# Antibody Fv recognition of a staphylococcal YlbF family regulator

The target was a YlbF family regulator from Staphylococcus.

Target sequence: MYDKAEIIAKAQALSDQIKALETVKEYQKVEQQIHRNHHIDAWMADLKQRQKQSVNLQNYGKMEAFKRSEAEIAEIQQKINALPIVTEFRDAQADANDLLQMMINTMADQLNAAHHKQ

Starting Fv, numbered sequentially along each chain: VH: EVQLVESGGGLVQPGGSLRLSCVASGLNLDRYAMSWVRQAPGKGLEWVSAIEPFFDFIYYSDSVKGRFTISRDSSMNTLYLQMDSLRVEDTAVYFCARDRLRRSSATGGFVYFIDYWGQGTLVTVSS VL: QSVVTQPPSVSAAPGQKVTISCSGGSFGNVNIVVSWYQQLPGTAPKLLIYDNNKRPSGIPDRFSGSKSGTSATLDITGLQTGDEADYYCGTSKTGTMNTVFGGGTKLTVL

Co-folded model of the target and the binder:
Amino acid sequence: MYDKAEIIAKAQALSDQIKALETVKEYQKVEQQIHRNHHIDAWMADLKQRQKQSVNLQNYGKMEAFKRSEAEIAEIQQKINALPIVTEFRDAQADANDLLQMMINTMADQLNAAHHKQ
Amino acid sequence: EVQLVESGGGLVQPGGSLRLSCVASGLNLDRYAMSWVRQAPGKGLEWVSAIEPFFDFIYYSDSVKGRFTISRDSSMNTLYLQMDSLRVEDTAVYFCARDRLRRSSATGGFVYFIDYWGQGTLVTVSS
Amino acid sequence: QSVVTQPPSVSAAPGQKVTISCSGGSFGNVNIVVSWYQQLPGTAPKLLIYDNNKRPSGIPDRFSGSKSGTSATLDITGLQTGDEADYYCGTSKTGTMNTVFGGGTKLTVL
Repeated sequence: MYDKAEIIAKAQALSDQIKALETVKEYQKVEQQIHRNHHIDAWMADLKQRQKQSVNLQNYGKMEAFKRSEAEIAEIQQKINALPIVTEFRDAQADANDLLQMMINTMADQLNAAHHKQ
Repeated sequence: EVQLVESGGGLVQPGGSLRLSCVASGLNLDRYAMSWVRQAPGKGLEWVSAIEPFFDFIYYSDSVKGRFTISRDSSMNTLYLQMDSLRVEDTAVYFCARDRLRRSSATGGFVYFIDYWGQGTLVTVSS
Repeated sequence: QSVVTQPPSVSAAPGQKVTISCSGGSFGNVNIVVSWYQQLPGTAPKLLIYDNNKRPSGIPDRFSGSKSGTSATLDITGLQTGDEADYYCGTSKTGTMNTVFGGGTKLTVL
């Protein structure tokens, strides 16, 4: 005869795994949409080049040029962050992380409850 | 299980350099924002630097900007903090930390909060 | 940029309630949220409260947070000797990664 608490815990774990799969698929879908966006790719490439250049300016003590470089980097970051698809990506990323953490916590709570119910 | 193990601390003279490493296990650094936070002996916490996942946006506190460089190596699952032009006030325990992104119900915007901390590595800058 | 202020110490007896405050000039900013961290002696900090009043899993409900106006508070009820630690508030602005910590509050359980 199966323990009722064990059956409930297994059902909850399966339900959580199904939700995580769907959340991961949504994350991957938005990630692919970002990779297809040529403007984002161009801005990320520009950003990486400017970050390397900024380190060089810093290393050579060119502080006024360094400050201008950092301001330009921040401007590119703002352009990327302003895109609706980037907001959607961050939502999907947060949802994936939150759901995974909730699954881990729920499984731990279910196991502790099963140990105390006797 | 998440582990963050810092290393590379030590004694260095003012003007010197050190590179701190943070090896992660139980998490993929490419999926999480990461921060360095320091604590001078007997003092409070001070945020130092952070790097976002995917876009690799990088942030520094004003106290270290121009002297410290954060980076990561995805193949080694390792976060780095290169510290140059060290000063006595940089003396601290340096913690590697996971920053978690979440939409705030209070503001409706995205916020990061530190949900896991390594044990730290001590950096002493002394003449 | 802004200074975040906490009382340097608080104390209370076991079983009692203690309130730790956190305040600063930027708290009126609608984009600021507060987190609370516990640091037991000789250990790394641990997250207690995020997004003003939310508890991560594993944090008992005798820890609670709030933010209103120009201040935030951490309440600890049913005080235990194991709660003796340093407590830090951290302020975060939405849209960026930059945490400003308070100076810390040493809790003594007498």

All structures were predicted, and every effect on binding was computed from them rather than measured.

## Round 1: heavy-chain R31K + I58F

Of the starting design and the R31K + I58F variant, the predicted better binder was the starting design, which remained the incumbent, or best so far. In CDR-H1, R31 had grazed target Q93 and N97, whereas lysine grazed Y27 and N97. In CDR-H2, the larger F58 settled against target Q51, which isoleucine had only brushed. These contacts did not explain the decline.

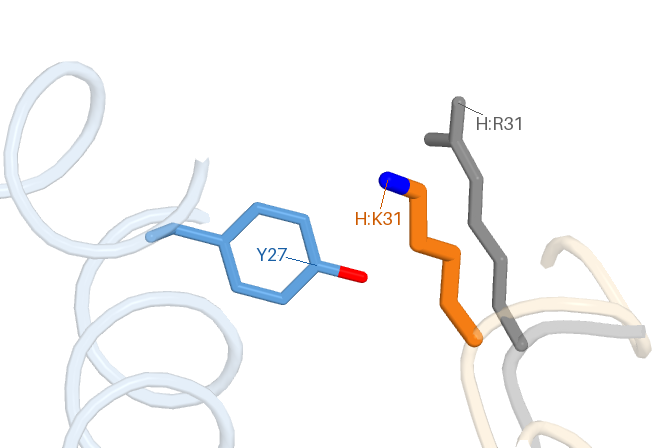
Heavy-chain R31K near target Y27, with the old side chain gray, the new one orange and target residues blue. Dashes in these pictures mark polar contacts in a single prediction; the description keeps to bonds found in a majority of the models.

## Round 2: heavy-chain F54H + F55W

For binding, F54H + F55W in CDR-H2 was predicted to be detrimental. F54 had lain against target E31, I34, H35 and F89; the more polar histidine kept only F89. Tryptophan reached target I40 and hydrogen-bonded to K48 through backbone, but surrendered F55's contacts with I80, V86, F89 and R90. The phenylalanines probably fitted this largely nonpolar surface better.

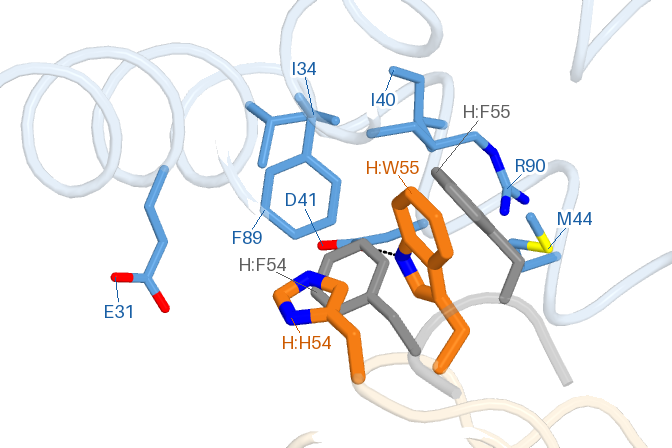
Heavy-chain F54H + F55W among target I34, I40, M44, F89 and R90.

## Round 3: heavy-chain L101T + light-chain G95N

Heavy-chain L101T + light-chain G95N brought a predicted enhancement, and the variant became the incumbent. In CDR-H3, leucine had rested on target R90, which the smaller threonine merely skimmed. In CDR-L3, where glycine had made no lasting contact, asparagine met target N81 with close packing and a backbone hydrogen bond. The pose shifted too, bringing heavy-chain G26 to target Q101 and heavy-chain R31 against N97 and L100. Neither mutation could be credited alone.

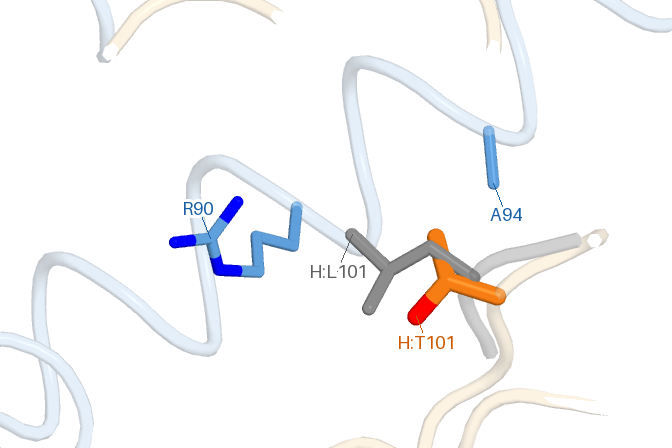
Heavy-chain L101T near target R90 and A94, with the earlier binder superposed on the new pose.

## Round 4: heavy-chain F54Y

Between the incumbent and the F54Y variant, the prediction favored neither, so the incumbent stayed. Tyrosine preserved this CDR-H2 position's contacts with target E31, I34 and F89, though not H35. The shared aromatic ring apparently sufficed, and the hydroxyl added no evident benefit.

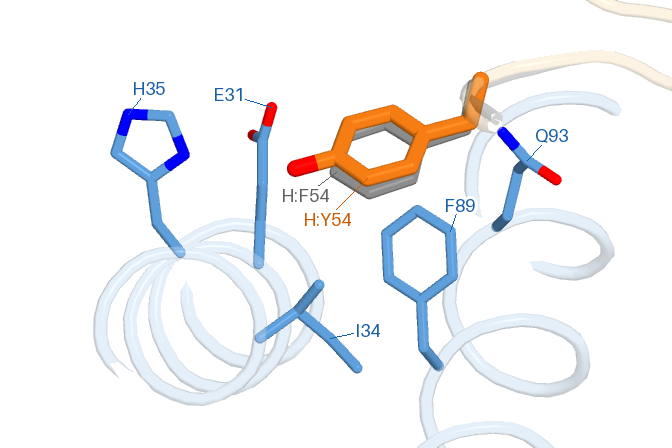
Heavy-chain F54Y beside target E31, I34, H35 and F89.

## Round 5: heavy-chain R31Q

R31Q in CDR-H1 was computed to be detrimental to binding. Glutamine retained the backbone hydrogen bond to target N97 but lost arginine's packing against N97 and L100. Heavy-chain G26 and Y112 also lost hydrogen bonds, although others formed elsewhere. Arginine's long stem may have covered this helix better.

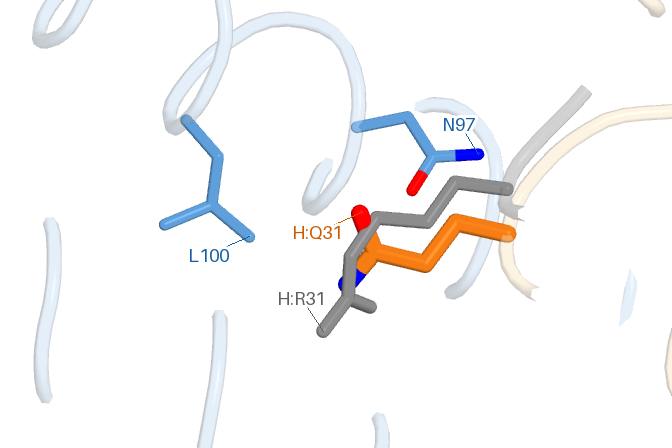
Heavy-chain R31Q beside target N97 and L100.

## Round 6: heavy-chain E52D + Y59S

With E52D + Y59S in CDR-H2, the predicted result was impaired binding. Aspartate maintained glutamate's salt bridge to target R90, but serine was out of reach of target N81, to which tyrosine had hydrogen-bonded. Nearby, heavy-chain F54 left target E31 and H35. Shortening either side chain could have been responsible.

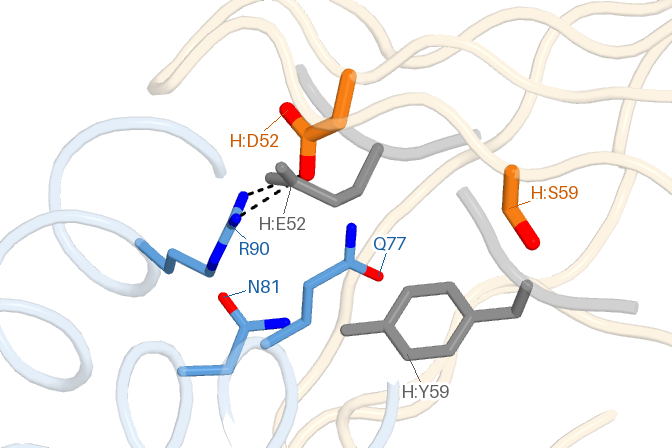
Heavy-chain E52D + Y59S near target Q77, N81 and R90.

## Round 7: heavy-chain R31Q + R100I

Neither the incumbent nor the R31Q + R100I variant was predicted to bind better, and the incumbent stayed. Q31 again kept only its backbone bond to target N97, while isoleucine in CDR-H3 abandoned R100's salt bridge to target D98. Since R31Q alone had fared worse, R100I may have compensated, for reasons the contacts did not reveal. That salt bridge appeared dispensable, perhaps because heavy-chain R102 also paired with D98.

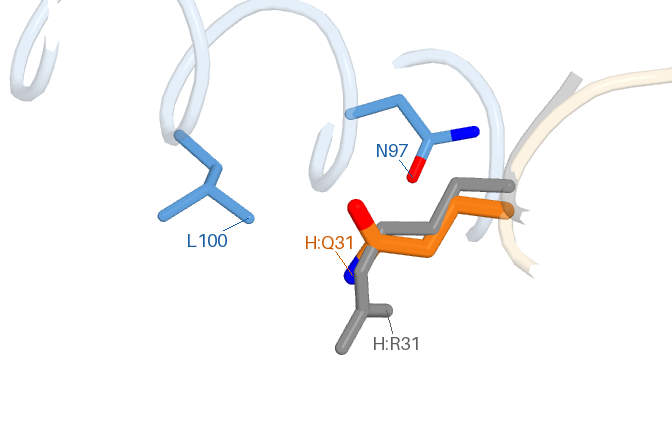
Heavy-chain R31Q beside target N97 and L100.

## Round 8: heavy-chain T101S + light-chain N95S

As modelled, heavy-chain T101S + light-chain N95S was detrimental to binding. The CDR-H3 serine skimmed target R90 and A94 as threonine had, and the CDR-L3 serine kept asparagine's packing and backbone bond at target N81. Both side chains were smaller, but the unchanged contacts offered no explanation.

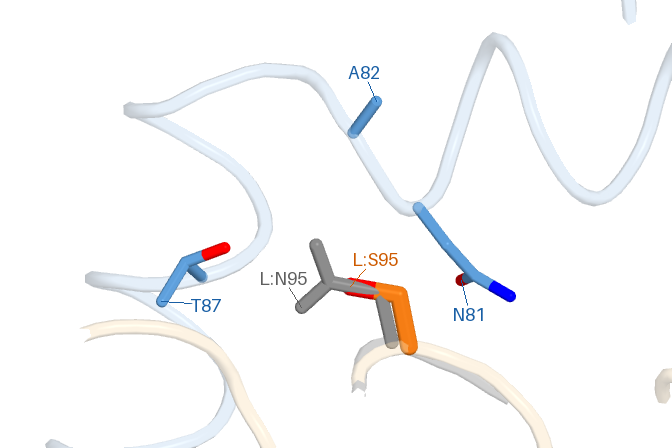
Light-chain N95S near target N81, A82 and T87.

## Round 9: heavy-chain Y32F + F57I

Y32F + F57I led to a large predicted impairment. Y32 in CDR-H1 had leaned on target N97, while F57 in CDR-H2 had spanned target M44, L47, Q77, I80 and N81. The variant could not be placed reliably on the target, leaving its contacts unknown. A branched isoleucine might have failed to cover the surface that the flat ring had occupied.

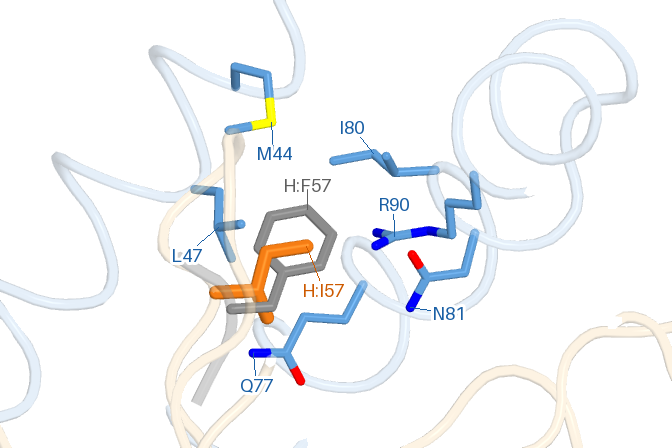
Heavy-chain F57I with target M44, L47, Q77, I80 and N81.

## Round 10: heavy-chain P53L + light-chain N95T

Against the heavy-chain P53L + light-chain N95T variant, the incumbent was predicted to be by far the better binder. Leucine in CDR-H2 pressed against target Q93, which proline had only brushed. Threonine in CDR-L3 lost asparagine's backbone bond to target N81 and scarcely reached that residue. Heavy-chain Y59 lost its bond to N81 as well, and heavy-chain G26 its bond to Q101.

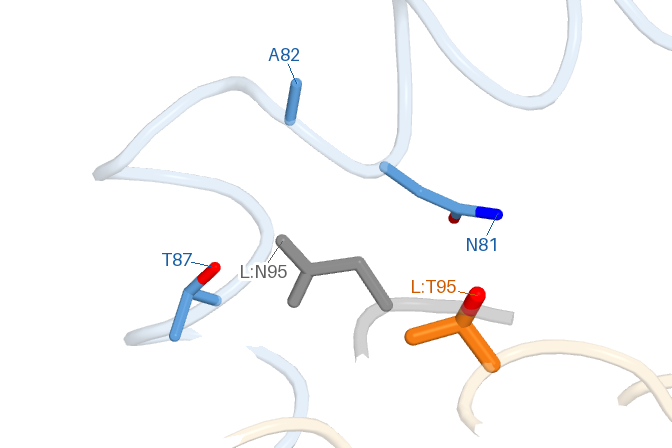
Light-chain N95T near target N81, A82 and T87.

## Round 11: heavy-chain P53L

On its own, P53L was predicted to be detrimental. Leucine again gained packing against target Q93, but heavy-chain R31 left target L100 and heavy-chain R103 left T87. Proline's rigidity may have mattered more to CDR-H2 than an added contact. The steeper decline in round 10 suggested that light-chain N95T had carried its own cost.

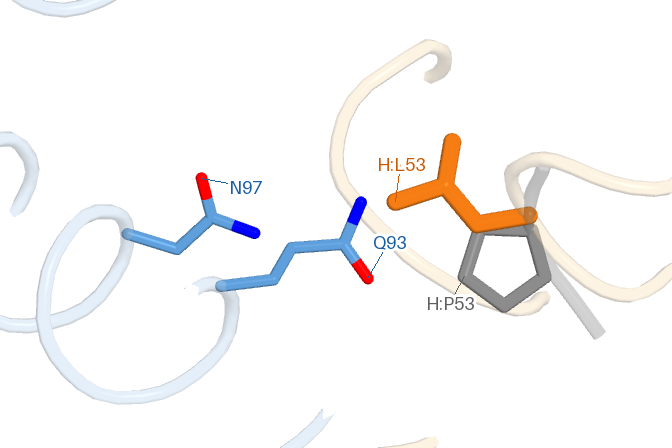
Heavy-chain P53L beside target Q93 and N97.

## Round 12: heavy-chain Y32F

The computed consequence of Y32F alone was impaired binding. The CDR-H1 ring still lay against target N97, but neighboring heavy-chain R31 lost its packing there. Tyrosine's hydroxyl may have suited these polar surroundings. The decline was milder than in round 9, implicating F57I in that larger loss.

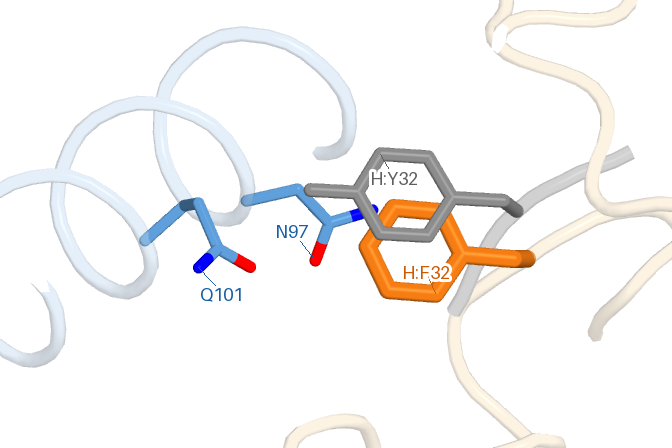
Heavy-chain Y32F near target N97 and Q101.

## Round 13: heavy-chain F54M + F110Y

Of the incumbent and the F54M + F110Y variant, the incumbent was expected to bind far better. Flexible methionine in CDR-H2 kept target I34 and F89 but traded E31 and H35 for V86 and R90. Tyrosine in CDR-H3 added hydrogen bonds to target N81 and R90 while losing phenylalanine's contact with T87. The new bonds evidently did not offset the changes in packing, though the two mutations were not separated.

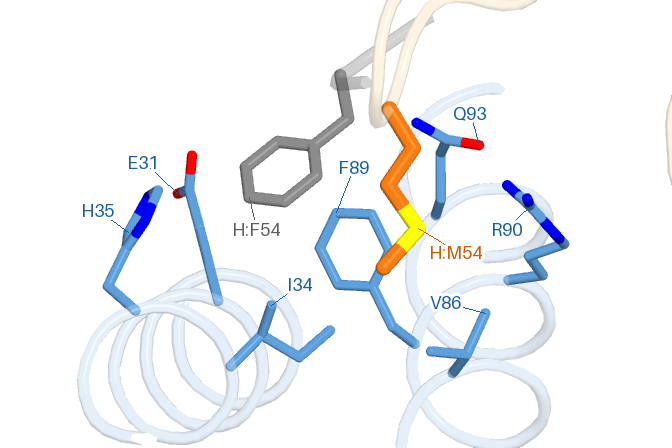
Heavy-chain F54M among target E31, I34, H35, V86, F89 and R90.

## Round 14: heavy-chain Y32S

For binding, Y32S in CDR-H1 was predicted to be detrimental. Serine lost tyrosine's contact with target N97, and heavy-chain R31 no longer lay against N97 or L100. Together with Y32F, this suggested that the position needed both ring and hydroxyl, perhaps partly to support R31.

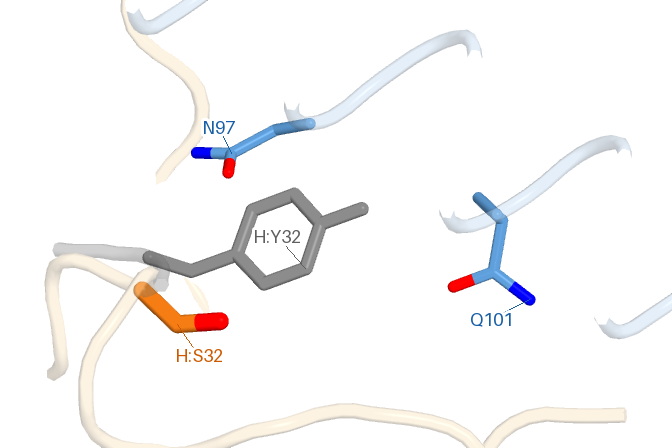
Heavy-chain Y32S near target N97 and Q101.

## Round 15: heavy-chain N28L

N28L produced a predicted enhancement, and the variant became the incumbent. Asparagine at this CDR-H1 position had made no lasting contact, whereas leucine lightly touched target L100 and I104. Heavy-chain R31 also gained a hydrogen bond to target N97. A nonpolar side chain plausibly suited this hydrophobic patch and may have steadied the loop.

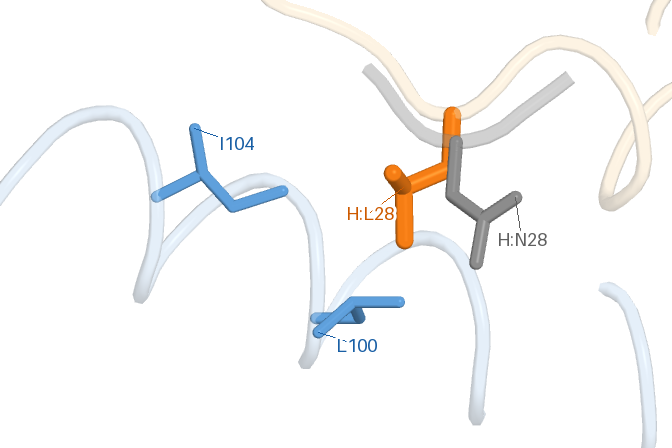
Heavy-chain N28L near target L100 and I104.

## Round 16: heavy-chain G26E + F55V

The incumbent was predicted to bind better than the G26E + F55V variant. Glutamate in CDR-H1 preserved glycine's backbone bond to target Q101. In CDR-H2, F55 had contacted target I40, M44, I80, V86 and R90, of which valine kept only M44. Heavy-chain F54 moved from target I34 toward M44 and I80, as though filling the vacancy. Lost bulk was the likelier cause, although neither mutation was tested alone.

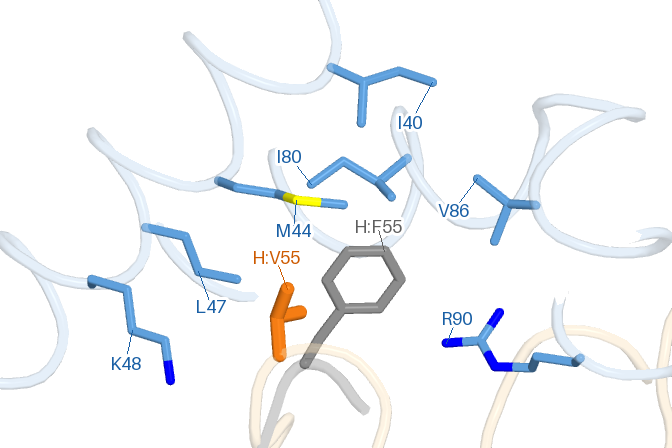
Heavy-chain F55V among target I40, M44, I80, V86 and R90.

## Round 17: heavy-chain F110R

F110R in CDR-H3 was computed to be neutral for binding, and the incumbent stayed. Arginine kept phenylalanine's contact with target R90, gave up N81 and T87, and formed a salt bridge with D91. The new charge pair may have roughly balanced the lost packing.

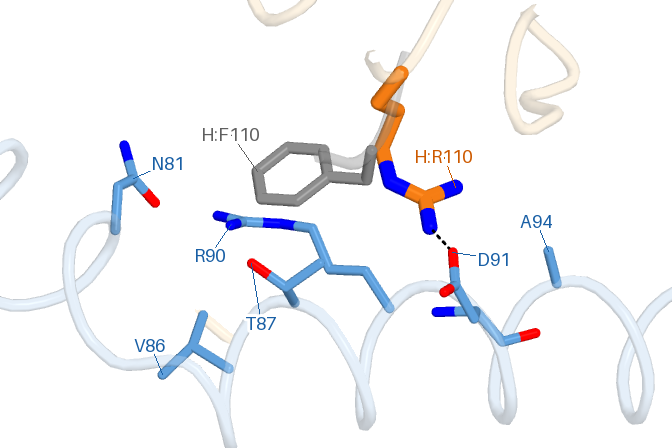
Heavy-chain F110R near target N81, T87, R90 and D91.

## What the target favored

The best design carried heavy-chain N28L + L101T and light-chain G95N. It was predicted to bind far better than the starting design, with moderate confidence in the modelled interface.

Final Fv: VH: EVQLVESGGGLVQPGGSLRLSCVASGLLLDRYAMSWVRQAPGKGLEWVSAIEPFFDFIYYSDSVKGRFTISRDSSMNTLYLQMDSLRVEDTAVYFCARDRTRRSSATGGFVYFIDYWGQGTLVTVSS VL: QSVVTQPPSVSAAPGQKVTISCSGGSFGNVNIVVSWYQQLPGTAPKLLIYDNNKRPSGIPDRFSGSKSGTSATLDITGLQTGDEADYYCGTSKTNTMNTVFGGGTKLTVL

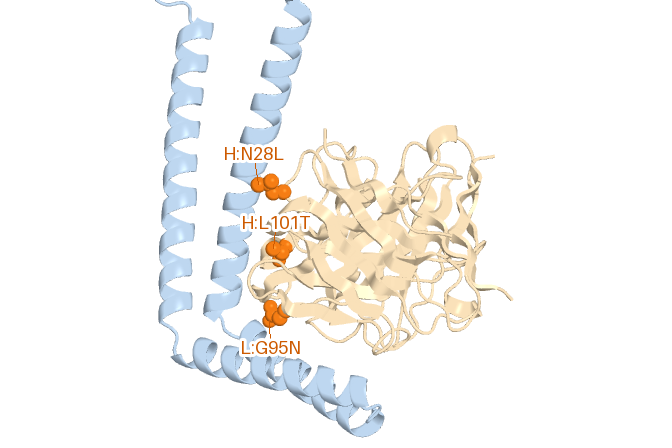
The final complex, with the target pale blue, the binder pale orange and side chains differing from the start as orange spheres.

The predictions favored aromatic side chains in heavy-chain CDR-H2: phenylalanine or tyrosine at 54 against target I34 and F89, and phenylalanine at 55 and 57 over the surface around M44, L47, I80 and V86. In CDR-H1, they favored nonpolar L28 near target L100 and I104, long R31 along N97, and Y32, which hydrogen-bonded to Q101 in the final model.

Polar contacts surrounded this core. Heavy-chain E52 paired with target R90 and heavy-chain R102 with D98, while heavy-chain Y59 and light-chain N95 hydrogen-bonded to N81. Light-chain N95 was favored together with heavy-chain T101. Heavy-chain 110 accepted phenylalanine or arginine, and heavy-chain R100 appeared replaceable.

The predictions argued against replacing heavy-chain P53 or Y32 and, mostly from paired mutations, against shortening heavy-chain R31 or Y59, removing the CDR-H2 rings, or placing threonine at light-chain 95. New hydrogen bonds were no dependable substitute for well-fitted packing.